Scientist: The target is a UPF0033 domain-containing protein, possibly just one domain of it: MVDSSSPLNGVRGKAEQAHRIVDCIGLYCPVPVLNTRQEMDKLAVGEILEVLADDPAAEEDLKAWAKRSGQRILETETTGEGMRFLIKKQK

The starting design is a 93-residue minibinder: SKERKRNLKELRMIKRTLEMLIKLFKKAVEKMDITDKDLKMIKDWVKESKKIIKLIKEALKNPSDKKVKTIRKMFEKLIKRFKPVYEKYLVKN

Where does it sit?

Colleague: On a target loop spanning I25 to P30, and on neighbouring helical residues including V31, L34 and R37. The binder faces them with helices 1 and 3 and its tail. All structures and effects here come from comparing predictions, not from measurement.

Scientist: Does I14V in the binder improve recognition of the target?

Colleague: No, predicted recognition is about the same. Both side chains rest against target Y28 from helix 1, so isoleucine's extra carbon seems dispensable. The starting design remains the current lead.

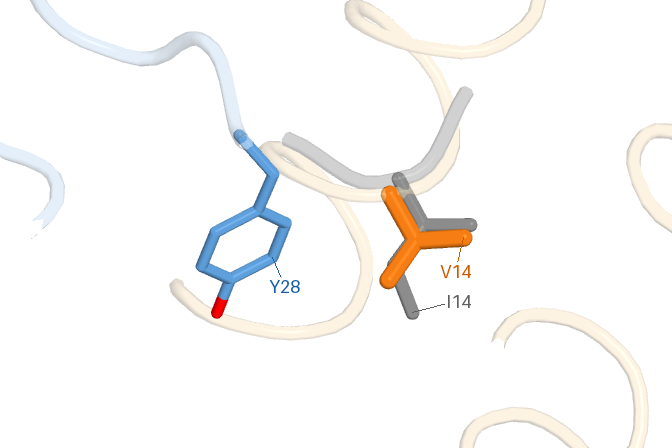
I14V beside target Y28, with the old side chain gray, the new one orange and the target's residues blue. Throughout, dashed lines are the polar contacts of just the one model drawn; a bond that most other predictions lack is treated as absent in the text.

Scientist: Estimate whether Y86M improves, impairs or maintains binding.

Colleague: It likely impairs it. Y86 in helix 3 lies against target P30, and with methionine the binder cannot be placed reliably. Aromatic rings stack well on proline, which may be what is missing.

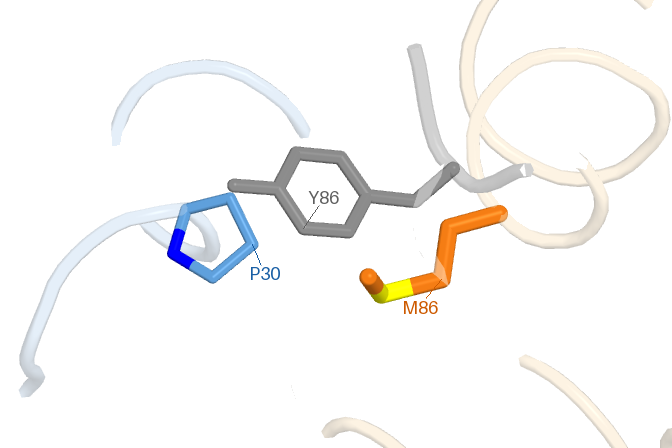
Y86M beside target P30.

Scientist: Would M13I be a step backward?

Colleague: Yes, predicted binding worsens greatly. M13 in helix 1 lies along target G26, L27 and Y28, whereas the variant has no dependable binding position. Isoleucine branches near the backbone and may fit this loop poorly.

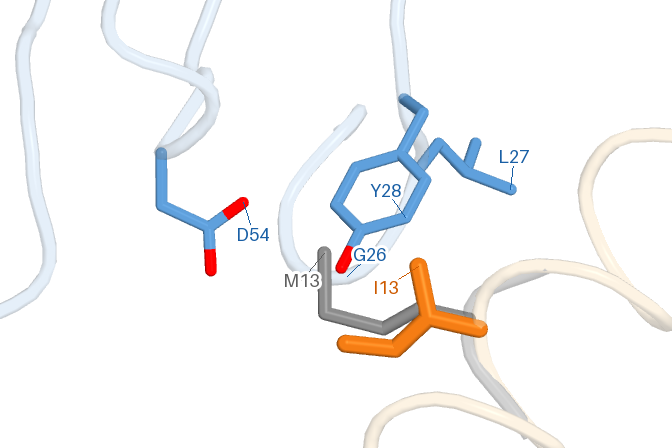
M13I with target G26, L27, Y28 and D54.

Scientist: Does F75I confer better recognition?

Colleague: No, it is predicted to be far worse. F75 in helix 3 meets target Y28, and without that pairing of rings the docking becomes uncertain. Isoleucine probably lacks the reach and flat face required.

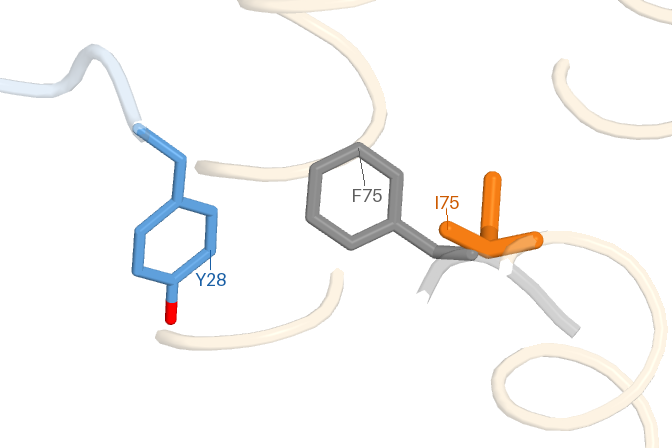
F75I beside target Y28.

Scientist: What is your estimate for K92Y?

Colleague: A large predicted improvement. The tail's lysine has no steady partner, while tyrosine settles against target W65 and R68. Binder N93 gains a hydrogen bond to target R37, and binder L90 loses its backbone bond there. The added packing may help, as may removing a positive charge near arginine. This variant becomes the current lead.

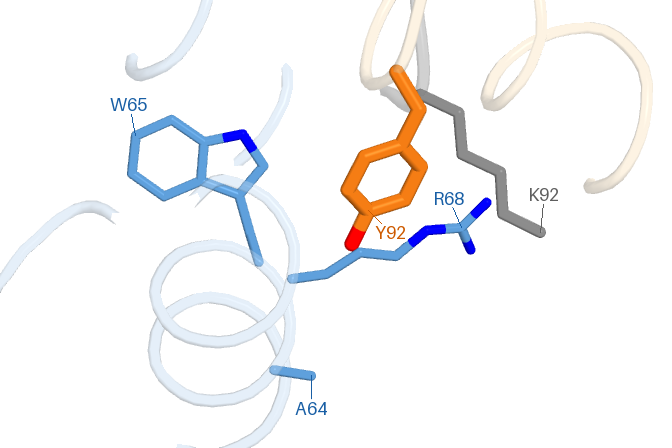
K92Y with target A64, W65 and R68.

Scientist: Would V91L set the binder back?

Colleague: No, it is a predicted step forward, and it is kept. In the current lead, this valine at the end of helix 3 touches target V33, L34 and W65. Leucine retains those contacts and adds a backbone hydrogen bond to target R37, while binder Y86 gains target L34. The longer side chain probably fills this hydrophobic patch better.

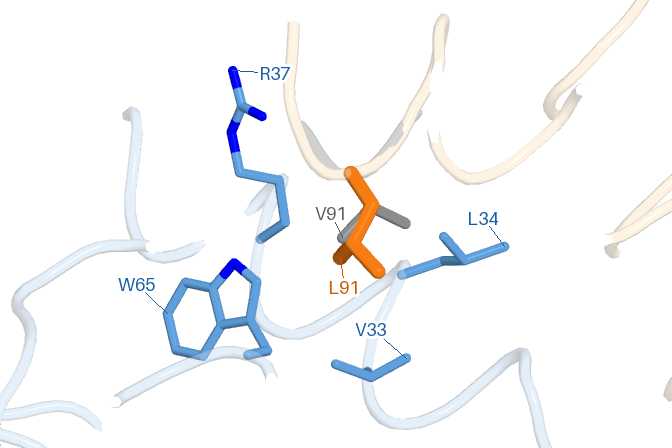
V91L with target V33, L34, R37 and W65.

Scientist: Does N93S improve recognition?

Colleague: No, modelled recognition is essentially unaffected, so N93 stays. Its hydrogen bond to target R37 gives way to a backbone one, suggesting that this tail side chain matters little.

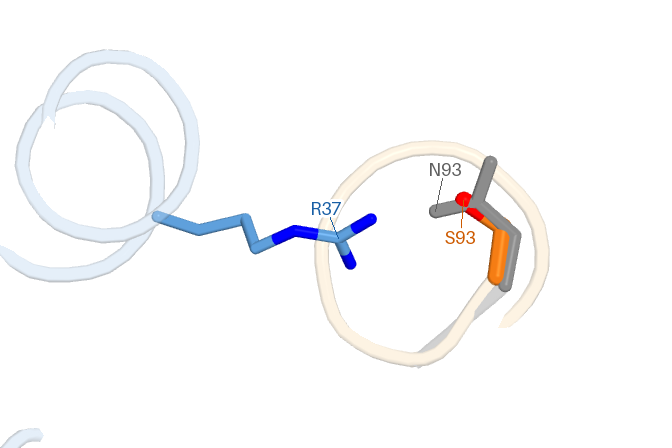
N93S beside target R37.

Scientist: Should Y92D improve, impair or maintain binding?

Colleague: It is expected to maintain it. Aspartate gives up the packing on target W65 and R68 for a salt bridge with R68. Binder L90 also gains a backbone hydrogen bond to target Q38, and binder L91 touches target R37. These gains plausibly offset the lost ring. The current lead keeps tyrosine.

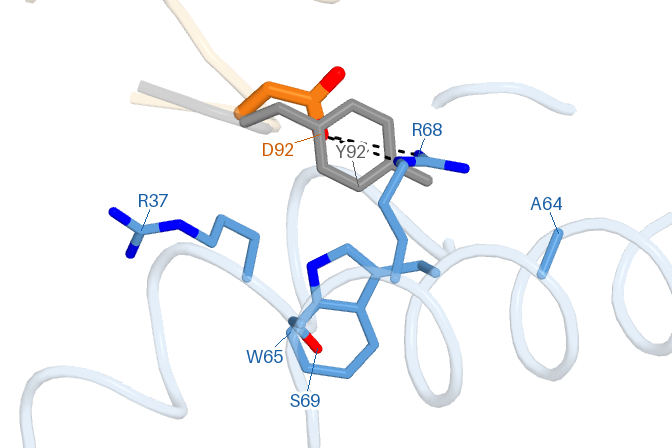
Y92D with target R37, W65, R68 and their neighbours.

Scientist: Would T17S together with Y92G be a step backward?

Colleague: Yes, predicted binding worsens. In helix 1, serine keeps threonine's hydrogen bond to the backbone of target Y28 but loses its packing. Glycine leaves target W65 and R68 and only grazes R37. Binder M13, L21 and L24 lose target L27, P30 and L34 respectively, although binder L90 and L91 gain the same contacts as with Y92D. Neither mutation can be blamed alone.

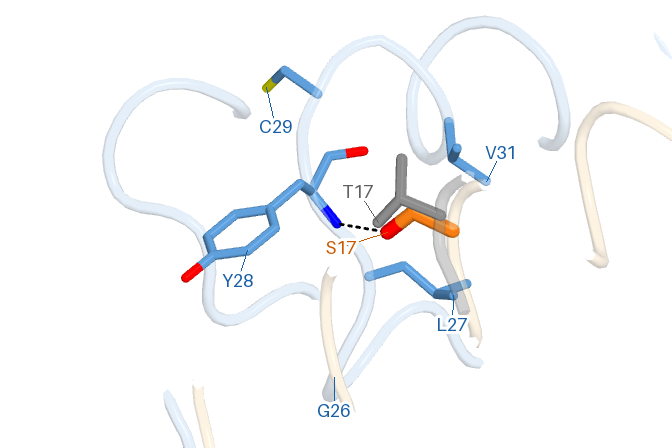
T17S with target G26 through C29 and V31.

Scientist: Does Y92F give better recognition?

Colleague: No, the prediction is about level, and Y92 stays. Phenylalanine also lies against target W65 and R68, so the hydroxyl appears unnecessary.

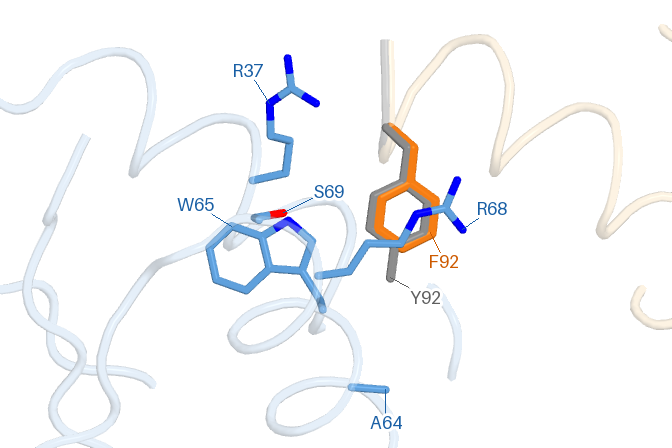
Y92F with target R37, W65, R68 and their neighbours.

Scientist: Estimate the effect of L91Q.

Colleague: It is expected to impair binding severely. Glutamine touches target R37 and keeps the backbone bond, but leaves V33, L34 and W65. Binder Y92 and N93 lose their contacts too. A new salt bridge from binder K9 to target D54 and a backbone bond from binder L90 to target R37 do not compensate. A polar amide seems ill suited to the hydrophobic patch.

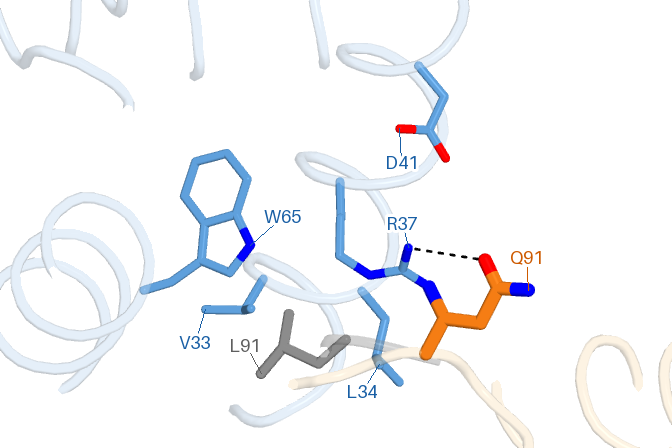
L91Q with target V33, L34, R37, D41 and W65.

Scientist: Would T17W be a setback?

Colleague: Yes, a large one in the prediction, with no trustworthy arrangement of the complex. Threonine sits close enough to bond to the backbone of target Y28, so there is probably no room for tryptophan.

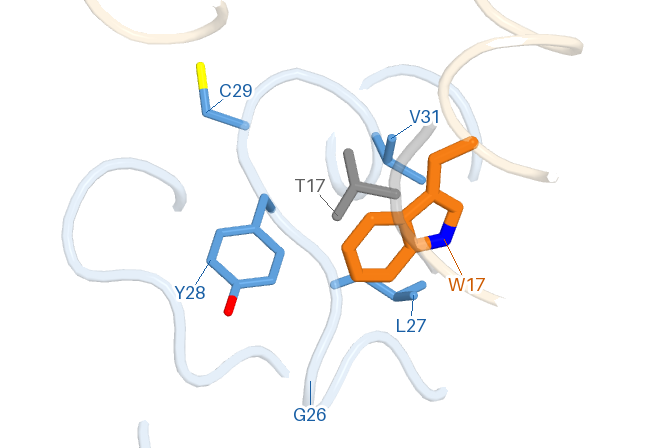
T17W with target G26 through C29 and V31.

Scientist: Does L21P improve recognition?

Colleague: No, computed recognition falls sharply. Leucine covers target P30 and V31, while the variant's placement is unresolved. Proline lacks a backbone amide hydrogen and probably distorts helix 1.

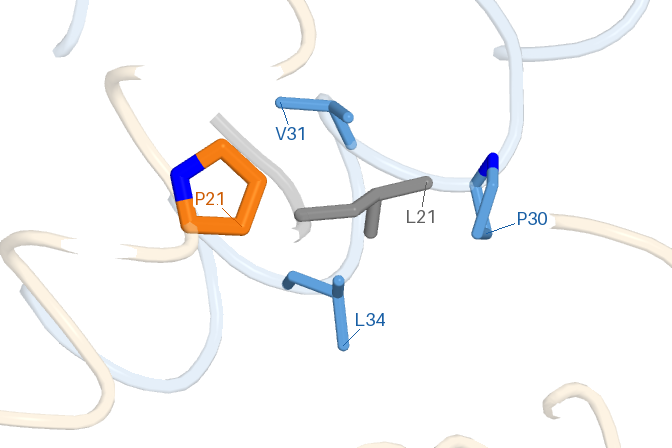
L21P with target P30, V31 and L34.

Scientist: Is R16I likely to improve, impair or maintain binding?

Colleague: It is predicted to impair it. R16 in helix 1 touches target L27 and hydrogen-bonds to the backbone of I25. Isoleucine keeps only the L27 contact, and binder M20 replaces M13 against that residue. A short, branched hydrophobe may suit the loop's polar backbone poorly.

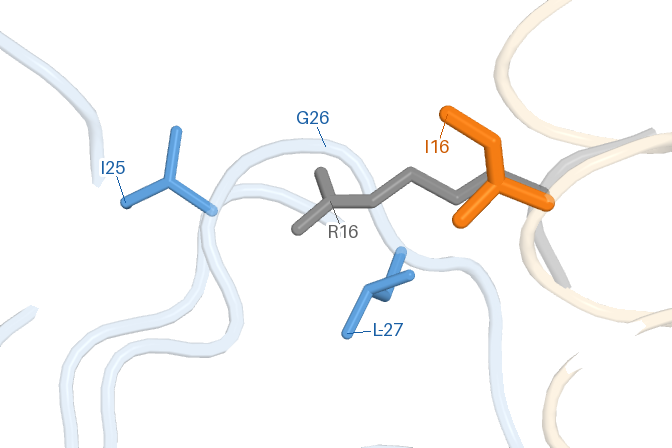
R16I with target I25, G26 and L27.

Scientist: Would L21M with W45F be a step backward?

Colleague: No, a predicted step forward, and both enter the current lead. Methionine keeps target P30 and V31 and also reaches L34, while binder T17 gains target V31. Binder position 45, in helix 2, has no steady target contact before or after. Methionine's reach is a plausible cause, but W45F could act through the fold, so neither gets sole credit.

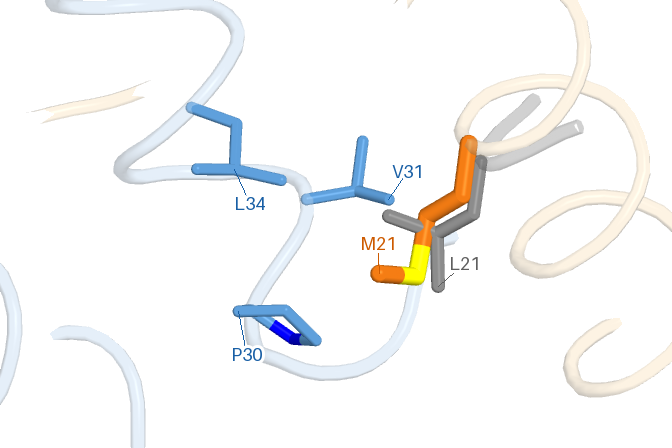
L21M with target P30, V31 and L34.

Scientist: Does M13K confer improved recognition?

Colleague: No, predicted recognition holds steady, and M13 stays. Lysine keeps target G26 and Y28, loses L27 and forms a salt bridge with D54. Set beside M13I, this suggests that a long, flexible shape matters more than hydrophobicity.

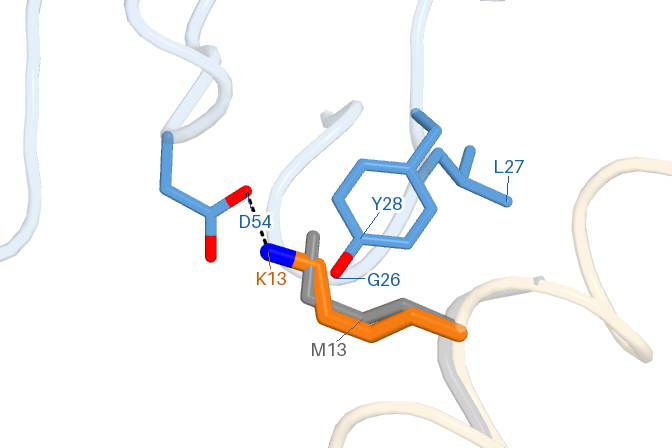
M13K with target G26, L27, Y28 and D54.

Scientist: How do you estimate R16K affects binding?

Colleague: It likely maintains it, and R16 stays. Lysine still touches target L27 but lacks the bonds arginine now makes to the backbone of I25 and G26, so those bonds appear dispensable.

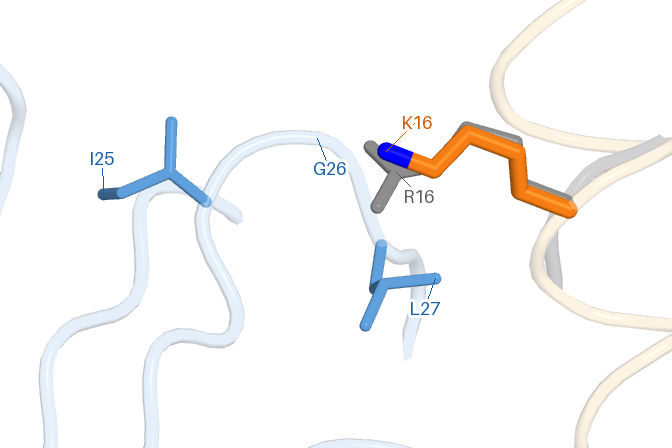
R16K with target I25, G26 and L27.

Scientist: Would R16I be a step backward on this newer lead?

Colleague: Yes, predicted binding is far worse. Isoleucine leaves the target loop and merely brushes target N35. Binder M21 loses target V31, and binder Y86 loses target L34. Since lysine is tolerated, length or positive charge probably matters here.

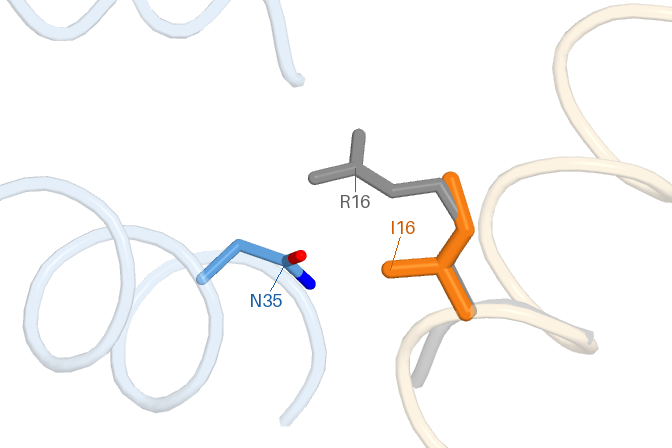
R16I near target N35, with the old binder laid onto the new pose.

Scientist: Does Y86L with N93L improve recognition?

Colleague: No, predicted recognition is much poorer. In the current lead, Y86 covers target P30 and L34 and N93 bonds to target R37, but the variant has no reliable placement. Y86M and N93S point toward the lost ring as the cause, though this pair cannot separate the effects.

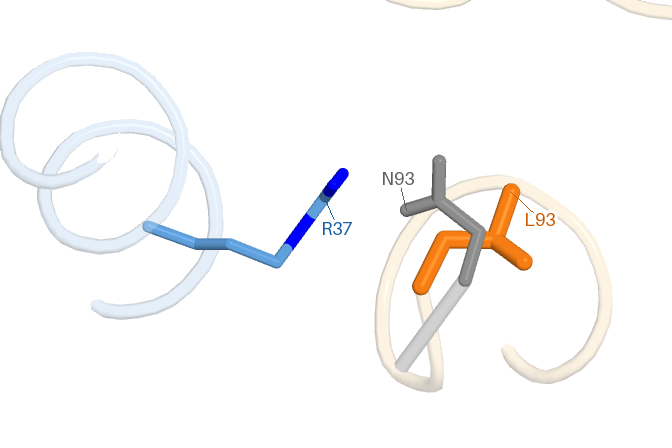
N93L beside target R37.

Scientist: Which design comes out best overall?

Colleague: The one carrying L21M, W45F, V91L and K92Y. It is predicted to be far better than the start, with a confidently modelled interface: SKERKRNLKELRMIKRTLEMMIKLFKKAVEKMDITDKDLKMIKDFVKESKKIIKLIKEALKNPSDKKVKTIRKMFEKLIKRFKPVYEKYLLYN

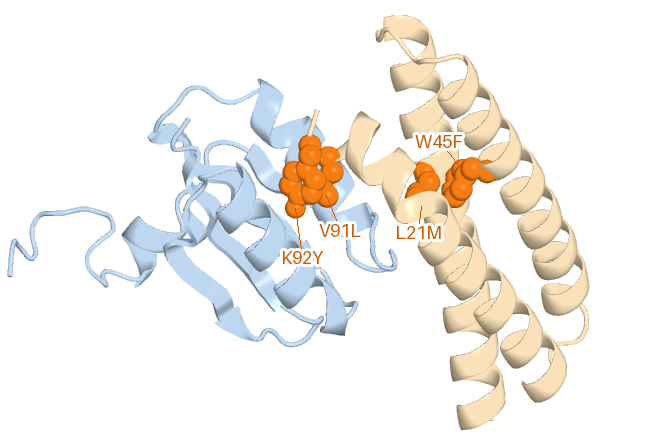
The final complex, with the target pale blue, the binder pale orange and side chains that differ from the start as orange spheres.

Scientist: So what does this target want from a binder?

Colleague: Around the target loop, the predictions favor aromatic rings at binder positions 75 and 86, against target Y28 and P30. On helix 1 they favor a long, flexible side chain at 13, a long positive one at 16 and a small hydrogen-bonding one such as threonine at 17. Methionine at 21 does well, at least alongside F45.

At the target's V33, L34 and W65 patch, they favor leucine at binder position 91. Position 92 does best engaging target R68, through either a ring or a negative charge, while 93 accepts asparagine or serine. They argue against isoleucine at 13 or 16, bulk at 17, proline at 21, a polar residue like glutamine at 91, lysine at 92, and losing the ring at 75 or 86.